Client: How does a nanobody grip a surface where acidic and basic side chains lie among aromatic and aliphatic ones? That is the problem at this site on ADP-ribosylation factor-like protein 2.

Target: MGLLTILKKMKQKEREVRLLMLGLDNAGKTTILKKFNGEDINTISPTLGFNIKTLEHRGFKLNMWDVGGQKSLRSYWRNYFESTDGLIWVVDSADRARLQDCAQELSGLLLEERLAGATLLVFANKQDLPGALSKDAIKEAMELDNIKTHHWCIQGCSAVTGENLLTGIDWLLDDISSRIFTAD

Starting nanobody: DVQLVESGGGLVHPGGSLRLSCAASGRTFSISAMGWFRQAPGKDREFVAAIFRIIGSTYYADSVQGRFTISRDNDKNSVYLQMNSLKPEDTAVYYCAALTRRGVSFTPEDMEYWGRGTQVTVSS

This is the structural model for those sequences.
Amino acid sequence: MGLLTILKKMKQKEREVRLLMLGLDNAGKTTILKKFNGEDINTISPTLGFNIKTLEHRGFKLNMWDVGGQKSLRSYWRNYFESTDGLIWVVDSADRARLQDCAQELSGLLLEERLAGATLLVFANKQDLPGALSKDAIKEAMELDNIKTHHWCIQGCSAVTGENLLTGIDWLLDDISSRIFTAD
Amino acid sequence: DVQLVESGGGLVHPGGSLRLSCAASGRTFSISAMGWFRQAPGKDREFVAAIFRIIGSTYYADSVQGRFTISRDNDKNSVYLQMNSLKPEDTAVYYCAALTRRGVSFTPEDMEYWGRGTQVTVSS
């Protein structure tokens, strides 16, 4: 039994999954993280730094890394790419002005060799707001159908109400699990 | 390249039970979730229930929560819908559907593969 096989068995036994949550500032990343923990979202401020949460969900141990999305902080994202099983890209569906910047940042991430093989979940967040673009409109604008290098899904959601957060995470976990458990 | 075949439909009195089955064949490794939709006469096709293939998470429409149970047998590439406490408004054609990798809002537009449907009729 080789080292790689031993490490896969240890990972499968622990059911540990590393998720990296990124997006531009004010996309709602920290609100999403707090919704899973049941924290009150009335006092949420923009993420200025770095948050790590370990969550138990459906028998998995999720290590979720919420990294600041302000432009001055994006150069530090690469410090967190290693060993990422899933990338969660959070989009502010009501911020049409920055949608192309959002698409450009995602395209750059998908070229990273250290993120190769990671599953991509795009959250079209803030669907509770009037004027929010639909998930289909965001998919088209960001040209997500052109992504051939990663398994991906787009899910409309609201961090404020909790709508569709769990279904997105479950899709992500199911895809990651299919790679880990069937790679032999 | 995925085929879905439903069975188990029929006529039942209100308050009765039925169990639907759906067997998948072909490239079943690409399936992330399987589930059921239904279409009553003159109505749009609506979501009923779904289950994820690997992690086993289940989802239900509000109208069937607590009465219907979806389950799976991955060795047979099959899913089952146990329908209890059936009501006349449950009368519909029930379609098995499969989701591969895009979108998870459980709408007809997100489903890539469909079965031919099986009739369920609830009447006195």

Consultant: It has to pair the polar groups while covering the greasy ones. Every structure and binding outcome here is computed, not measured. Numbering runs sequentially along each chain, with no antibody scheme.

Client: The binder's Arg101, in CDR3, hydrogen-bonds to target His151 and forms a salt bridge with Asp175. Suppose Arg101→Gly is introduced. What happens to binding?

Consultant: It likely improves greatly, making this mutant the current lead. Glycine has no steady contact, and binder Val104 leaves target Cys153, but binder Arg102 gains a backbone hydrogen bond with target Ile154. Shedding the long side chain may let the loop settle against that strand.

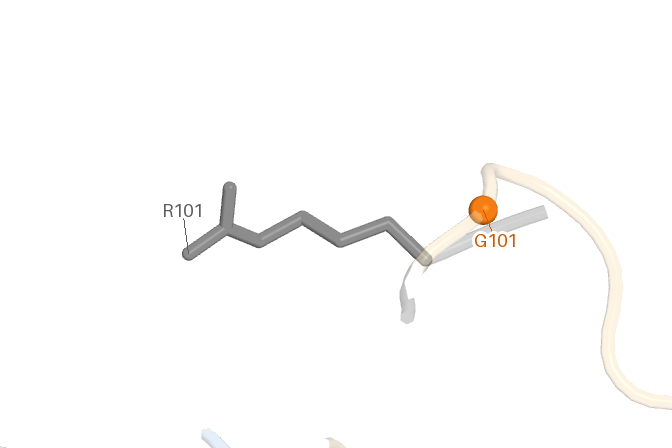
Arg101→Gly, with the old binder laid onto the new pose and no target residue near enough to draw; close-ups show old side chains gray, new ones orange and target residues blue. Here and below, any dashes link polar atoms that lie close in one sampled model; the text follows the consensus of the predictions, so the two can differ.

Client: Gly103, also in CDR3, grazes target Lys135, Cys153, Ile154 and Gln155. Is binding lower or higher after Gly103→Thr?

Consultant: Neither; it is predicted to be essentially the same, so glycine stays. Threonine rests against Lys135, apparently adding little.

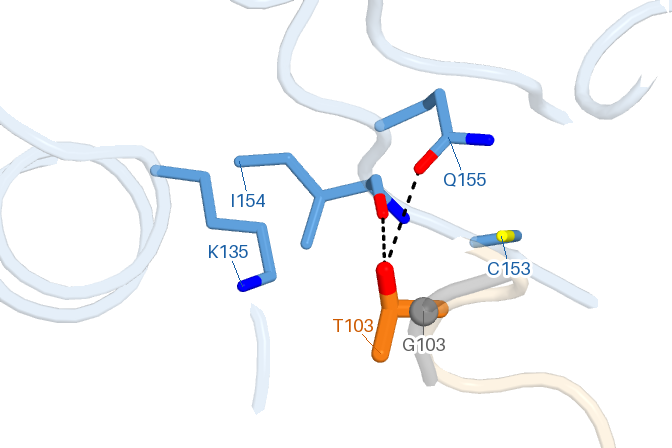
Gly103→Thr with target Lys135, Cys153, Ile154 and Gln155.

Client: In CDR2, Ser57 hydrogen-bonds to target Arg58 and Asp170. Sort Ser57→Asn: stronger binder, weaker binder or no change?

Consultant: A much weaker binder, by prediction, with no reliable placement on the target. The small hydroxyl may fit between those charged residues where a longer amide cannot.

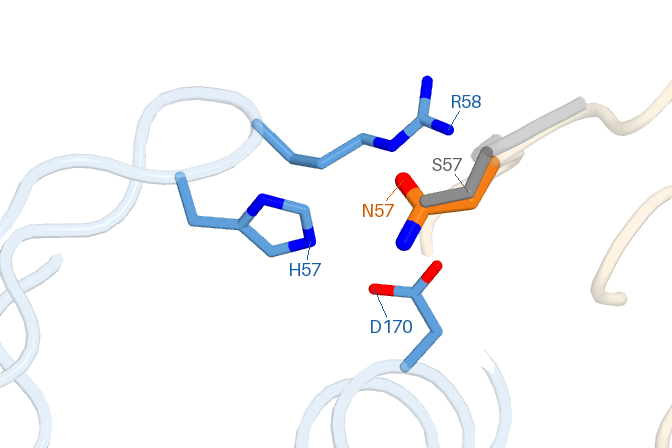
Ser57→Asn with target His57, Arg58 and Asp170.

Client: Nearby, binder Ile55 lies against target Phe60, Asp170, Leu173 and Asp174. Does Ile55→Val retain, exceed or fall short of the current lead's binding?

Consultant: It is predicted to fall short. Valine keeps the backbone hydrogen bond to Asp174 but loses contact with Asp170. One carbon shorter, it probably fills this partly hydrophobic patch less well.

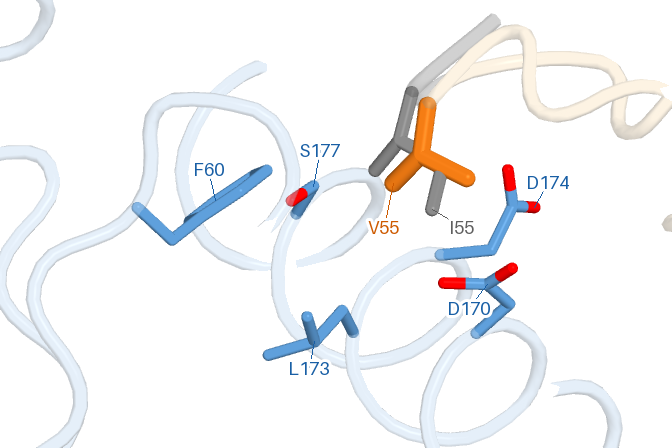
Ile55→Val with target Phe60, Asp170, Leu173, Asp174 and Ser177.

Client: Arg53, in CDR2, only brushes target Asp174 and Ser178. Is Arg53→Ile expected to increase affinity?

Consultant: No; a decrease is expected. Isoleucine just brushes Asp174. The contacts explain little, though a positive charge may suit this acidic helix.

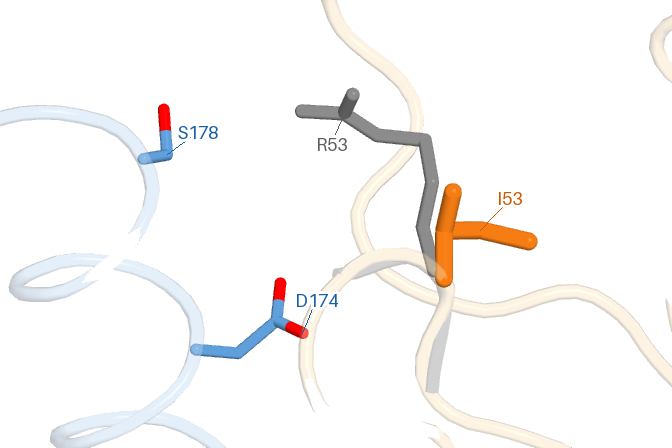
Arg53→Ile with target Asp174 and Ser178.

Client: Phe52, in the same loop, sits against target Asp170, Trp171 and Asp174. Evaluate Phe52→Tyr against the current lead.

Consultant: It probably underperforms by a wide margin. Tyrosine keeps those contacts and adds a hydrogen bond to the backbone of target Thr167. Burying the hydroxyl may cost more than that bond returns.

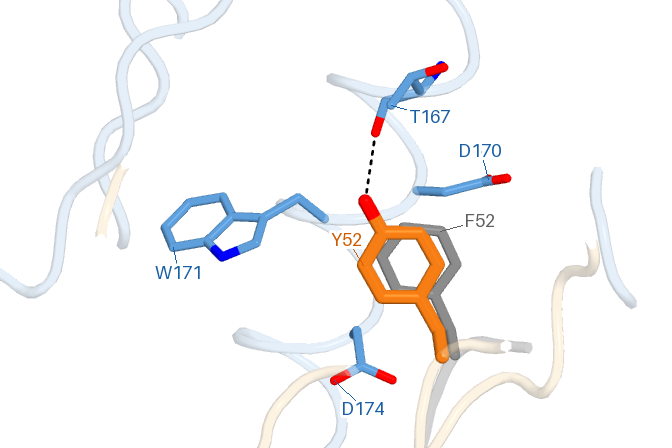
Phe52→Tyr with target Thr167, Asp170, Trp171 and Asp174.

Client: Ser32, in CDR1, lightly touches target Trp171 and Asp174. What happens if Ser32→Gly is introduced?

Consultant: Binding probably weakens. Glycine grazes only Asp174, although binder Val104 regains target Cys153 and binder Ser105 hydrogen-bonds to target Lys135. The contacts offer no clear explanation.

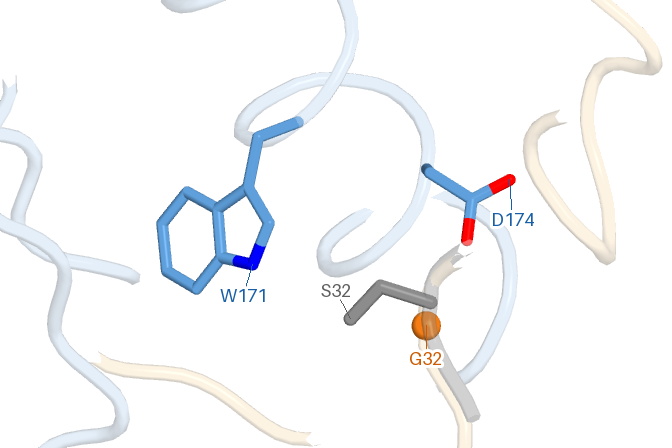
Ser32→Gly with target Trp171 and Asp174.

Client: In CDR3, Val104 leans on target Trp171 and makes backbone hydrogen bonds to Gln155 and Thr167. Is binding lower or higher after Val104→Pro?

Consultant: About the same in the predictions, so valine stays. Proline preserves those interactions and also nestles against Cys153 and Gln155. Another compact nonpolar residue seems to serve equally well.

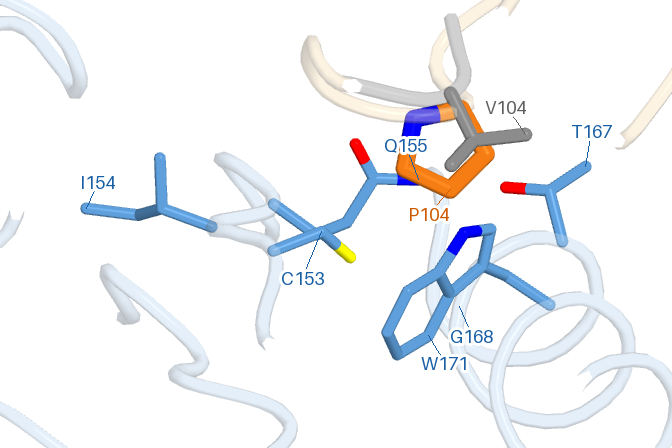
Val104→Pro with target Cys153, Ile154, Gln155, Thr167, Gly168 and Trp171.

Client: With valine still against target Trp171, which bin takes Val104→Asn: stronger, weaker or unchanged?

Consultant: Far weaker, as modelled. Asparagine hydrogen-bonds to Gln155 and the Thr167 backbone but loses Trp171. Polar bonds apparently cannot replace the nonpolar cover that valine and proline give that ring.

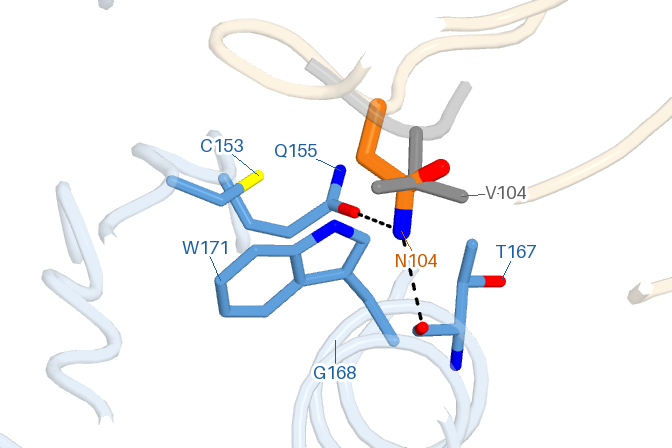
Val104→Asn with target Cys153, Gln155, Thr167, Gly168 and Trp171.

Client: Thr100, in CDR3, has no lasting target contact. Does Thr100→Gly retain, exceed or fall short of the current lead's binding?

Consultant: It is predicted to exceed it, and this mutant becomes the current lead. Glycine makes no steady contact either, so the loop may simply bend more easily. Binder Val104 now meets target Cys153, but that also happens in several poorer mutants and cannot alone explain the gain.

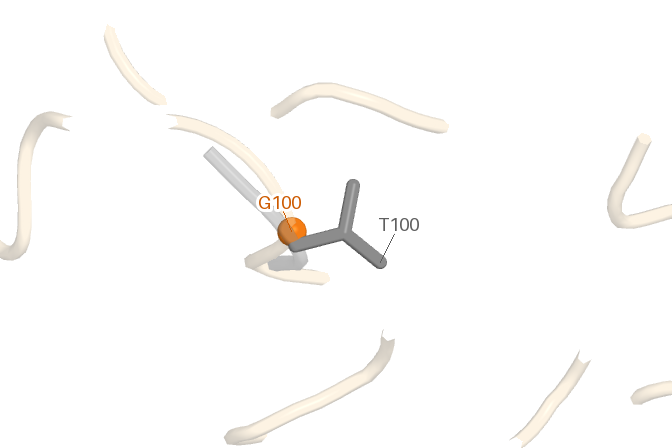
Thr100→Gly, with no target residue near enough to draw.

Client: Binder Gly101 now skims target Cys153. Is Gly101→Met expected to increase affinity?

Consultant: No; a large decrease is expected. Methionine scarcely reaches target Trp152, and the backbone bond between binder Arg102 and target Ile154 disappears. That bond is also absent with arginine at 101, suggesting that long side chains obstruct the loop's approach.

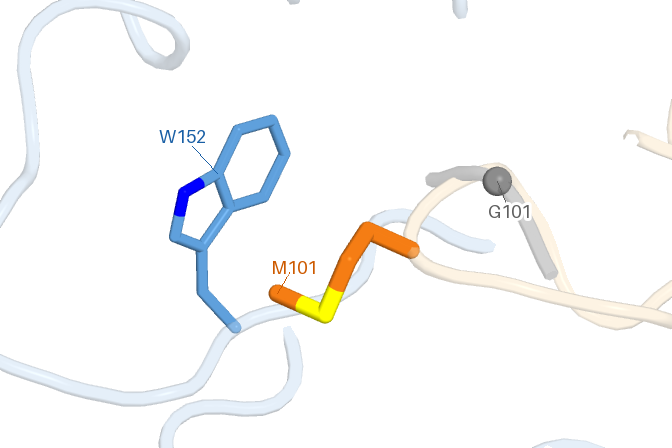
Gly101→Met with target Trp152.

Client: Tyr59, in CDR2, hydrogen-bonds to target Arg58 and Asp170, and to the backbone of Leu166 and Thr167 while lying against both. How does Tyr59→Asn compare with the current lead?

Consultant: It probably underperforms badly, and no dependable bound pose emerges. Asparagine presumably lacks both the ring's surface and the reach to those polar partners.

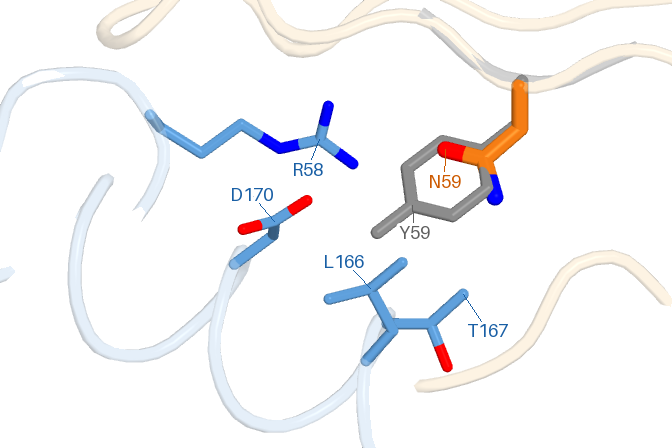
Tyr59→Asn laid onto the earlier design's pose, with target Arg58, Leu166, Thr167 and Asp170.

Client: Binder Ser57 still bonds to target Arg58 and Asp170. Suppose Ser57→Asn is introduced again, now alongside Thr100→Gly?

Consultant: Binding probably weakens sharply, again without a trustworthy pose. The CDR3 replacement apparently does nothing to ease the fit here.

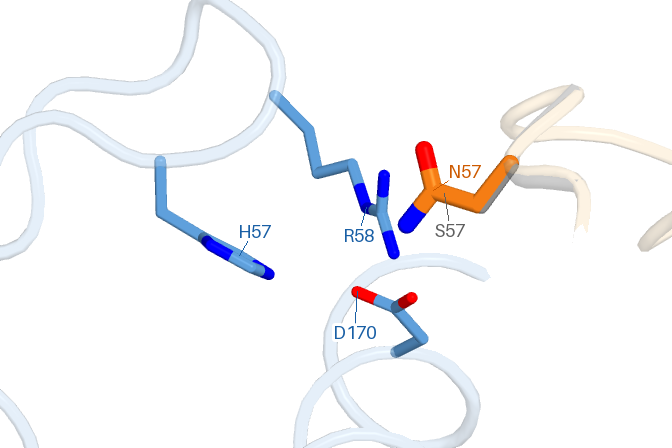
Ser57→Asn laid onto the earlier design's pose, with target His57, Arg58 and Asp170.

Client: Ser105, in CDR3, makes only glancing contact with target Lys135 and Gln155. Is binding lower or higher after Ser105→Phe?

Consultant: Much lower, according to the prediction, which cannot place this mutant with confidence. The ring may crowd the interface; light contact need not mean spare room.

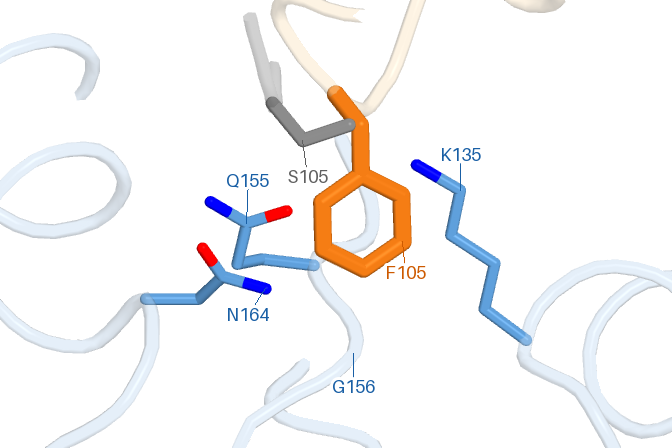
Ser105→Phe laid onto the earlier design's pose, with target Lys135, Gln155, Gly156 and Asn164.

Client: Binder Phe52 still rests on target Asp170, Trp171 and Asp174. Is Phe52→Leu stronger, weaker or unchanged?

Consultant: Predicted to be far weaker, with no convincing pose. Taken with the tyrosine mutant, this suggests a need for a flat ring without a polar tip.

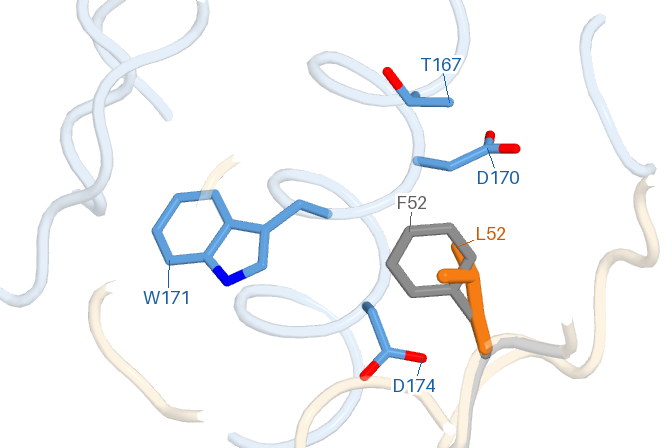
Phe52→Leu laid onto the earlier design's pose, with target Thr167, Asp170, Trp171 and Asp174.

Client: Binder Gly103 now brushes target Lys135 and Ile154. Does Gly103→Tyr retain, exceed or fall short of the current lead's binding?

Consultant: It is predicted to exceed it, and the replacement is kept. Tyrosine lies against target Lys135, Lys139 and Ile154 and hydrogen-bonds to Asp136. Its ring probably covers the lysines' hydrocarbon stems while its hydroxyl reaches the acid, a span beyond threonine.

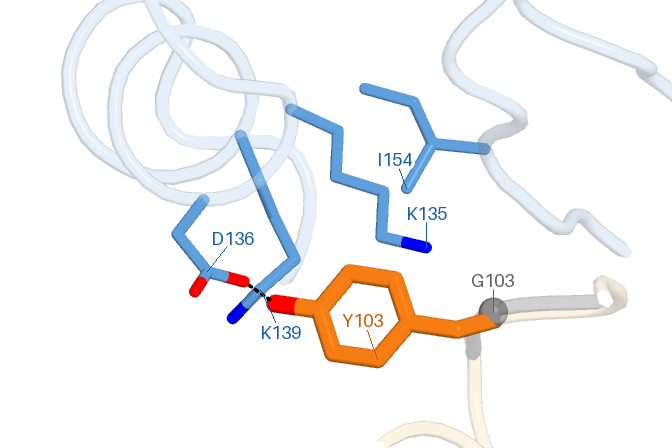
Gly103→Tyr with target Lys135, Asp136, Lys139 and Ile154.

Client: Which design is best overall?

Consultant: That last mutant, combining Thr100→Gly, Arg101→Gly and Gly103→Tyr. It has a confidently modelled interface and is predicted to bind far better than the starting nanobody.

Final sequence: DVQLVESGGGLVHPGGSLRLSCAASGRTFSISAMGWFRQAPGKDREFVAAIFRIIGSTYYADSVQGRFTISRDNDKNSVYLQMNSLKPEDTAVYYCAALGGRYVSFTPEDMEYWGRGTQVTVSS

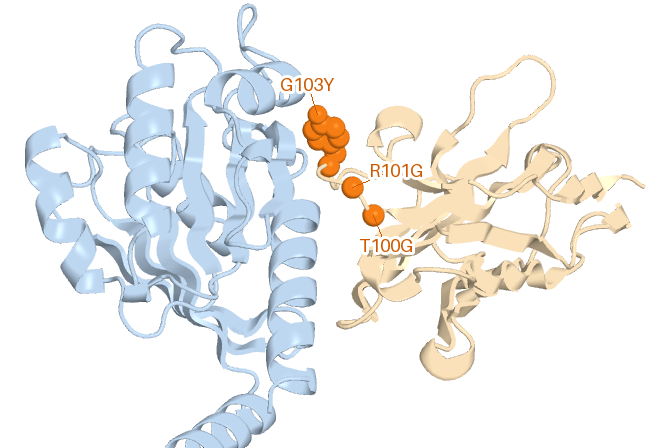
The whole final complex, target pale blue and binder pale orange, with side chains that differ from the start as orange spheres.

Client: What does this target want from a binder?

Consultant: Against the target helix bearing Asp170, Trp171 and Asp174, the predictions favor keeping CDR2 intact: Phe52 for its plain ring, Ile55 for its nonpolar bulk, Ser57 for its small hydroxyl and Tyr59 for its ring and reach. Binder Arg53 and Ser32 are worth keeping despite their light contacts.

In CDR3, they favor glycines at 100 and 101, with Arg102 bonded backbone to backbone with the target strand, a tyrosine at 103, and compact, nonpolar valine or proline at 104 against target Trp171. They argue against long side chains at 101, a bulky ring at 105, and added polarity at 52 or 104, even where it brings a new hydrogen bond.